Changes to a minibinder against an oyster VWFC domain-containing protein

The target, a VWFC domain-containing protein from Ostreidae or possibly one domain of it, has this sequence: MNRIVVLVFMSTALGASEKIKEMNRRQAGTCADAINNCVNYGQGVCSDPTYTDWVLKNCQAYCHKCPGTSNGNHGAFTGSSTGCVYKDHVYQQGETWKDGCTYSCTCHDAVTGKYTCTGLCLKWNLPPSCSLNPPGPGKCCQTPNCPPNIQVQYPPGYVEQ

The starting design is a minibinder of 89 residues: GETIRADSMGYRFVFIIYDPYNDIAGGVPVRKYLVENRIYKENKNGEYILFMSQPLIFTFRANSDIDDDLRFIKNWIYELIERLVRALQ

Co-folded model of the target and the binder:
Amino acid sequence: MNRIVVLVFMSTALGASEKIKEMNRRQAGTCADAINNCVNYGQGVCSDPTYTDWVLKNCQAYCHKCPGTSNGNHGAFTGSSTGCVYKDHVYQQGETWKDGCTYSCTCHDAVTGKYTCTGLCLKWNLPPSCSLNPPGPGKCCQTPNCPPNIQVQYPPGYVEQ
Amino acid sequence: GETIRADSMGYRFVFIIYDPYNDIAGGVPVRKYLVENRIYKENKNGEYILFMSQPLIFTFRANSDIDDDLRFIKNWIYELIERLVRALQ
């Protein structure tokens, strides 16, 4: 298969897209980050007195220092924020994902970035005669192990995770 | 914090909505709500005994309207309660 034509078109499209994105950031008004790596400084920079003026100049949107009337943090809201942003990934409308064995998450609204994460494993409150089985193959969660005279009550619709 | 309760067929569902807090998700400022789901079962003595809990975290953009956030969370909880109650039948 000929791969050469696809790579050339992709490179050309990326170049034009980068210029448009850069223009939009500059035109997003007075409340946008002036640099593209504010996240590398961490949230701690936002409350560090040594960095107050630097933050207002460079990372005003990142640090939530924009005036309260601005819903138009356009640099942070433009097409780059389409989807649900979780850690280093962007998820689409209705997409479900797992964060290791800790959370199962669902993107409810990709336009506004609204999502819910639920604890993957239940926290059981069992009688003292019960123990917890280790997770089965390919599973994350322990399950109740009780004597035969104790009937474990599972929530309706429970599925082992 | 607000609490939503529903009792059905010997089960008690309690959802506790804690006050929001700010965070960063992939470089994006967000507002988060911890919601604790607690499920109790009535024992033979008529006492409701906690048998499981589960954390839920709702994440919104930092500039979202708090009343809209809470409306979404409450609707989500009521829909879940409806599913749970229906599964008991």

The site centers on an extended stretch of the target, roughly K114 to N125, which pairs with the binder's fifth strand. Backbone hydrogen bonds join binder F51, S53, P55, I57 and T59 to target N125, K123, G119, C117 and Y115, respectively. Binder G26 and V28 meet a patch formed by target K87 and V85. The binder's helix rests F72 against target H108 and K114, and its far end reaches target P156.

All structures and binding effects here are model predictions, and experiments might show something different. Each round alters the template, meaning the best design so far, and is judged against it.

Round 1 applies G26Y/S53W to the starting design, and predicted affinity is far lower. In the template, binder G26 and S53 form backbone hydrogen bonds with target K87 and K123. The variant cannot be placed reliably, so its contacts are unknown. Large rings may crowd places where the backbones need to meet, but either change could be responsible. The template stays as it is.

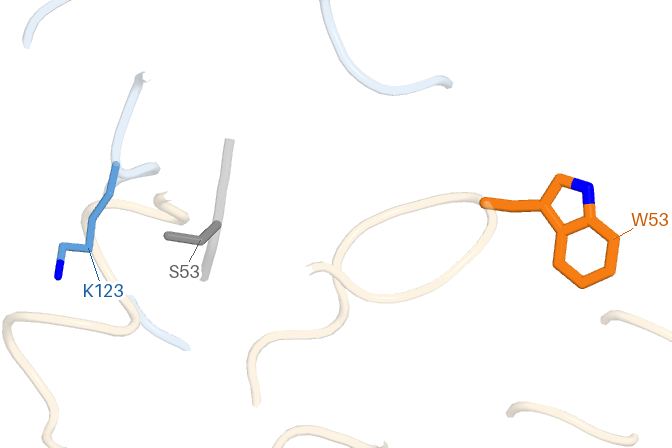
Binder S53W is shown near target K123 with the variant superimposed on the template's pose, the old side chain in gray, the new one in orange and the target in blue. Each close-up shows one of several predicted models, with close polar atoms joined by dashes; a bond that most other predictions lack is treated as absent in the text.

Round 2 tries K41D/F58Q, which is predicted to destabilize the complex greatly. On the binder's fourth strand, K41 lies against target Q153, whereas D41 only grazes target R3. Binder Q58 keeps the phenylalanine's contact with target T116 and adds a hydrogen bond to it. The binder shifts, picking up target R3 and V5 while its R61 leaves target T112. The new bonds apparently do not make up for the charge reversal, the lost aromatic surface or both, and the pair is dropped.

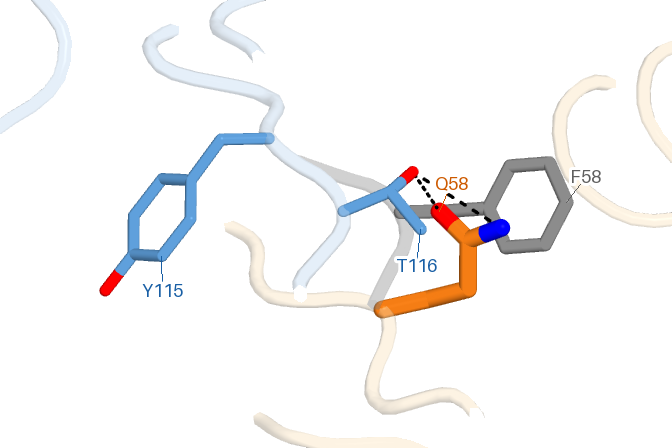
Binder F58Q is shown with target Y115 and T116.

In round 3, K41N/R61L gives a poorer predicted binder. Binder N41 hydrogen bonds to target Q153, where the lysine simply packed. On the fifth strand, binder R61 touches target T112, but L61 meets target N40 and Y41 instead. Both positions still have partners, so the contacts do not readily explain the decline. Neither change is kept.

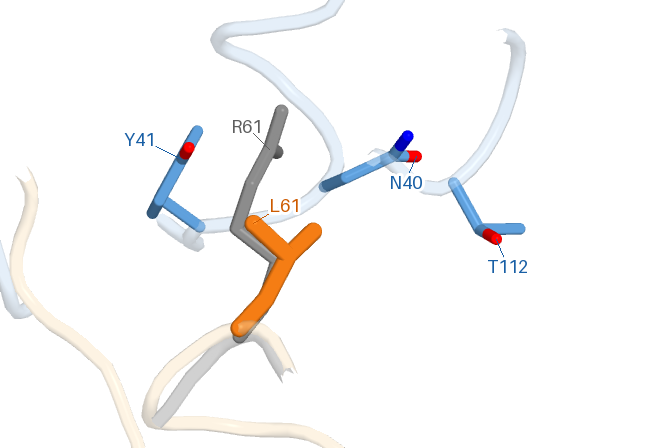
Binder R61L appears with target N40, Y41 and T112, with the template superimposed on the new pose.

Round 4 combines S53N/R61Q and is computed to be strongly unfavorable. The template has a backbone bond from binder S53 to target K123 and a contact from binder R61 to target T112, but the variant yields no trustworthy pose to compare. Both positions have now appeared twice in setbacks, always alongside another change, so their separate roles remain uncertain. The starting design is still the template.

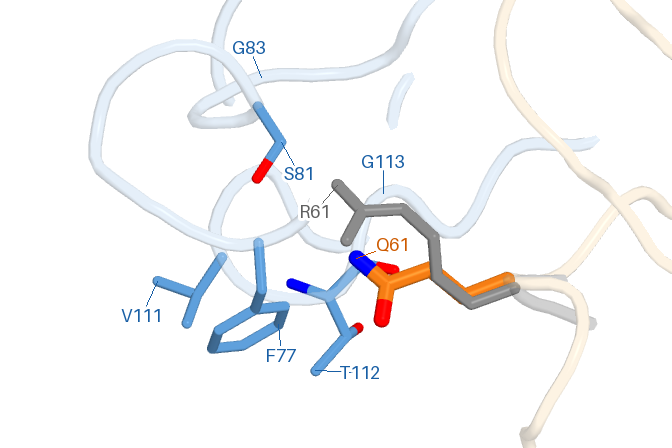
Binder R61Q is drawn on the template's pose among target F77, S81, G83, V111, T112 and G113.

Round 5 makes the single change M52A, and predicted affinity is far higher. Binder M52, on the fifth strand, lies against target L122 and P155, while A52 touches L122 and W124. As the pose adjusts, binder Y11 and I39 reach target P155, and binder N37 hydrogen bonds to target Y158. A reasonable inference is that the long methionine holds the surfaces apart and a methyl group lets surrounding residues settle in. M52A is carried forward in the new template.

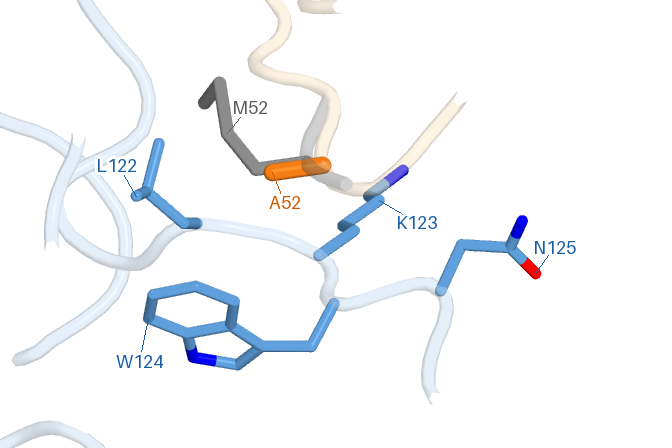
Binder M52A is shown beside target L122 to N125, with the earlier binder superimposed on the new pose.

Round 6 changes the same position with A52L, producing a much poorer predicted binder. Binder L52 keeps the contact with target W124 but loses L122, and the binder adopts a different pose. Leucine and methionine both fare far worse than alanine, which suggests that space here is limited and that extra hydrophobic bulk gets in the way. A52 stays.

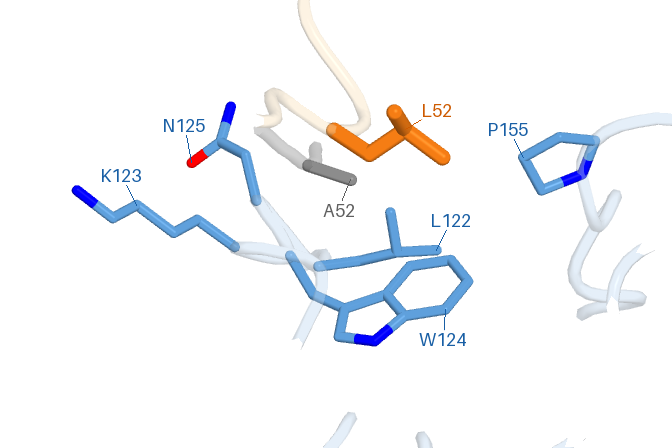
Binder A52L is shown with target L122 to N125 and P155.

With V28I/P29K in round 7, predicted affinity is essentially unchanged. On the fourth strand, binder V28 only brushes target V85 in the current template, and the larger I28 makes fuller contact as the pose shifts. Neither proline nor lysine at binder position 29 holds a steady contact. The added packing brings no evident gain, and the template is retained.

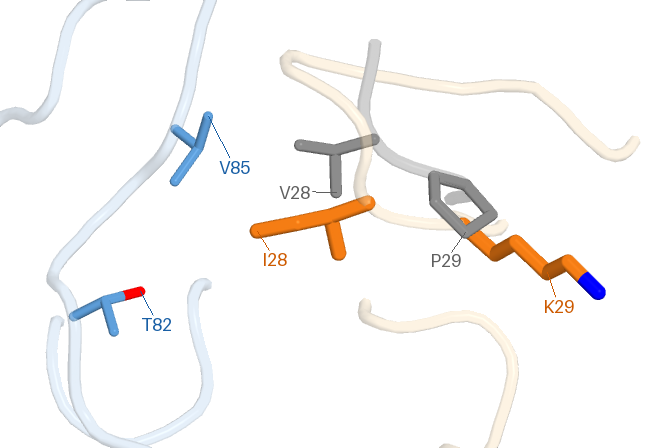
Binder V28I/P29K appears near target T82 and V85, with the template superimposed on the new pose.

Round 8 introduces F72L in the helix and is computed to be about neutral. Binder F72 spans target H108 and K114, while L72 reaches only K114. The pose moves, and binder Y11, A52 and W76 lose their contacts with target P155, W124 and T116, respectively. These contacts seem dispensable, which also cautions against crediting target W124 alone for round 5. F72L is not adopted.

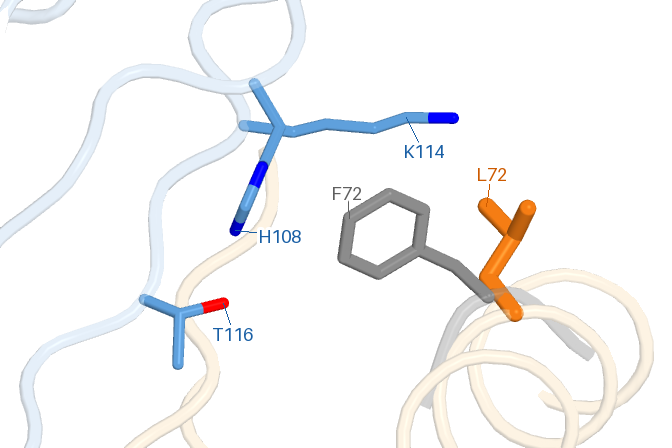
Binder F72L is shown with target H108, K114 and T116.

Round 9, G1E, leaves predicted affinity about where it was. Binder G1 makes only glancing contact with target R3, and E1 has no lasting partner, although a shift brings binder P29 against target V45. A glutamate near an arginine might suggest a salt bridge, but a chain end may be too mobile to hold one. The template keeps G1.

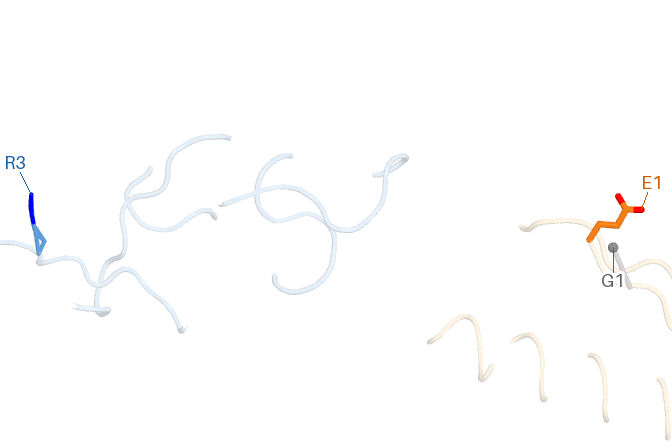
Binder G1E is shown with target R3.

In round 10, I39W/T59I is predicted to destabilize the complex severely. In the template, binder I39 rests against target P155 and Y158, and binder T59 both packs against target Y115 and pairs with its backbone. No reliable arrangement emerges for the variant. Tryptophan may be too large for its place, or isoleucine may suit the paired strand less well than threonine, and this round cannot separate the two. Both are discarded.

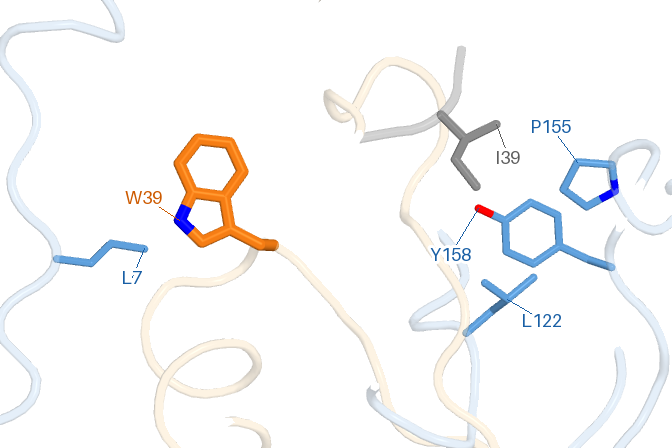
Binder I39W is drawn on the template's pose with target L7, L122, P155 and Y158.

Round 11 tests P29K alone, and the variant is neither a better nor a poorer predicted binder. Binder position 29 again lacks a steady partner before and after. The pose shifts and binder Y11 leaves target P155, with little apparent cost, as in round 8. The change is not retained.

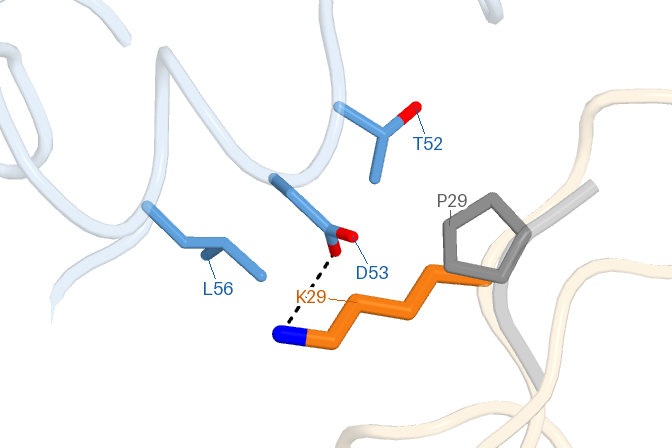
Binder P29K appears with target T52, D53 and L56, with the template superimposed on the new pose.

Round 12 tests V28I alone, with roughly the same predicted affinity as the template. Where binder V28 just reaches target V85, I28 lies against both V85 and Y41 in a shifted pose. Together with round 11, this argues that round 7 was not hiding a gain cancelled by a loss. V28 remains.

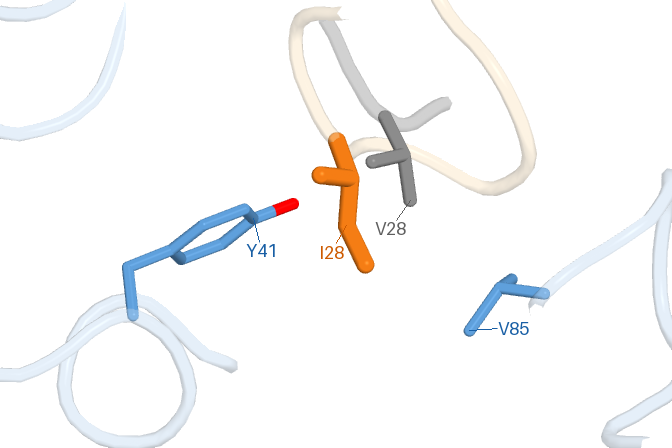
Binder V28I appears with target Y41 and V85, with the template superimposed on the new pose.

Round 13 pairs G26E/F72Q, and predicted affinity is lower. Binder G26, in a loop, lightly touches target V85 and K87, while E26 packs against K87 and makes a backbone hydrogen bond to target Y41. Binder Q72 keeps target K114 and adds a hydrogen bond to it, but gives up H108. With the shift, binder V28 gains target Y51 and binder W76 loses target T116. Round 8 tolerated losing the H108 contact, so the cost may lie in replacing the flexible glycine or in making position 72 polar. The template is unchanged.

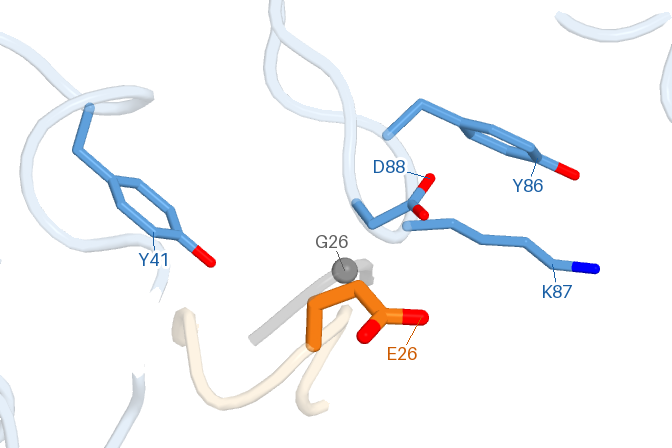
Binder G26E is shown with target Y41, Y86, K87 and D88.

Round 14 places P55W/I57G in the fifth strand and is computed to be unfavorable. Both backbone bonds, to target G119 and C117, survive. What disappears is the packing of binder P55 against target G119 and of binder I57 against target Y103, and the shifted binder's A52 also leaves target L122. Strand pairing probably needs support from side chains, and glycine has none to offer the tyrosine ring, though the tryptophan may share the blame. The pair is set aside.

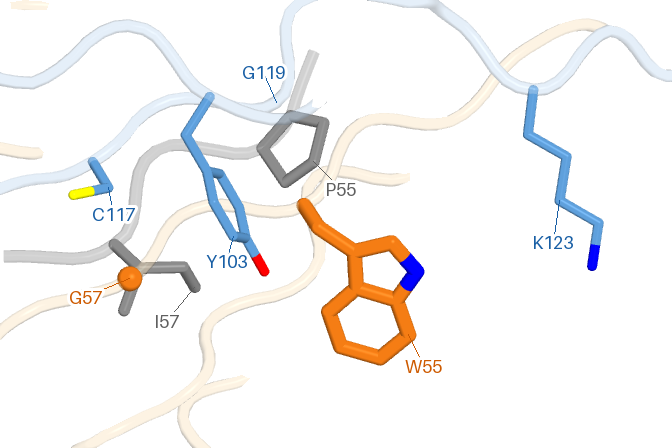
Binder P55W/I57G is shown with target Y103, C117, G119 and K123.

In round 15, D19Y/W76N makes little difference to predicted affinity. Binder position 19, in a loop, has no consistent target contact with either side chain. In the helix, binder W76 lies against target T116, whereas N76 merely skims target H108. The pose shifts, and binder A52 loses target W124. The large ring seems unnecessary, unless the two changes offset each other. Neither is carried forward.

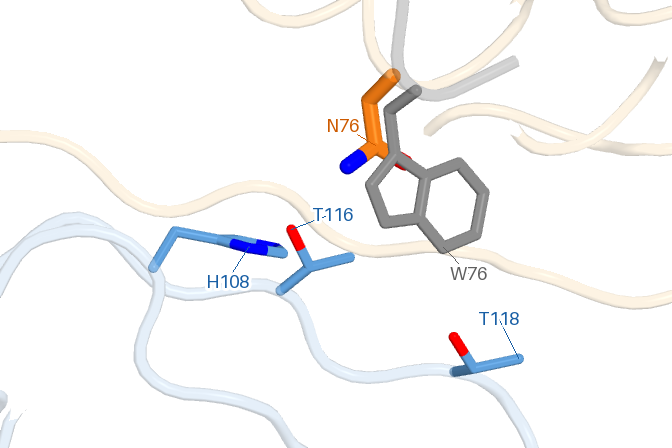
Binder W76N is shown with target H108, T116 and T118.

Round 16 brings A25E/L56H, which is predicted to stabilize the complex. On the third strand, binder A25 only grazes target V85, K87 and Y115. The longer E25 lies along V85 and Y86 and hydrogen bonds to the backbone of K87. On the fifth strand, binder H56 keeps leucine's packing against target T118 and adds a hydrogen bond to it. In the adjusted pose, binder K41 and F51 reach target Q153, binder Y11 trades target P155 for a bond to the backbone of Y154, and binder N37 and I39 release target Y158. Each new side chain combines packing with a polar bond, a plausible source of the gain, but neither can be credited alone. Both are kept.

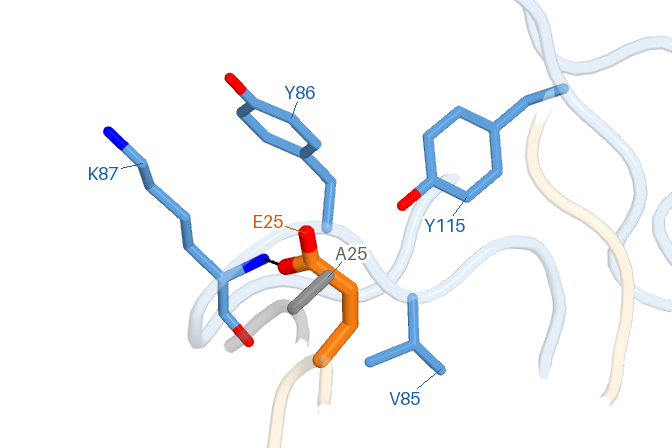
Binder A25E appears with target V85, Y86, K87 and Y115, with the earlier binder superimposed on the new pose.

The best design in the series carries A25E/M52A/L56H and is a far better predicted binder than the start: GETIRADSMGYRFVFIIYDPYNDIEGGVPVRKYLVENRIYKENKNGEYILFASQPHIFTFRANSDIDDDLRFIKNWIYELIERLVRALQ

Its interface is modelled with confidence. In addition to the pairing along the fifth strand, binder T3, R5 and D7 on the first strand form backbone bonds with target F9, L7 and V5.

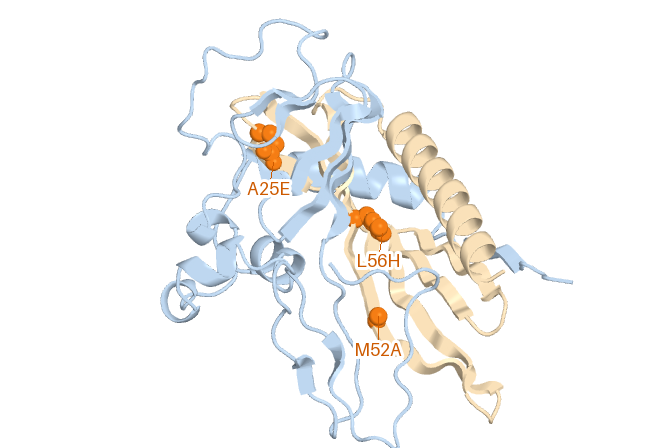
The whole final complex is shown with the target in pale blue, the binder in pale orange and the side chains from A25E/M52A/L56H as orange spheres.

For this target, the predictions favor a binder strand that pairs with target Y115 to N125 through binder positions 51, 53, 55, 57 and 59, supported by packing such as that of binder I57 against target Y103. The clearest preference is for a small side chain at binder position 52, where alanine far outperforms methionine and leucine. Glutamate at binder position 25 and histidine at 56 are favored as a pair, offering both packing and hydrogen bonds to target V85 to K87 and to T118. The changes tried at binder positions 1, 19, 28, 29 and 76 matter little, as does leucine at 72.

On the less direct evidence of paired changes, the predictions favor keeping binder G26 and S53 small and retaining I39, K41, P55, I57, F58, T59 and R61, along with a hydrophobic residue at 72. They weigh against adding bulk where the chains approach closely and against stripping packing side chains from the paired strand, even in exchange for a hydrogen bond.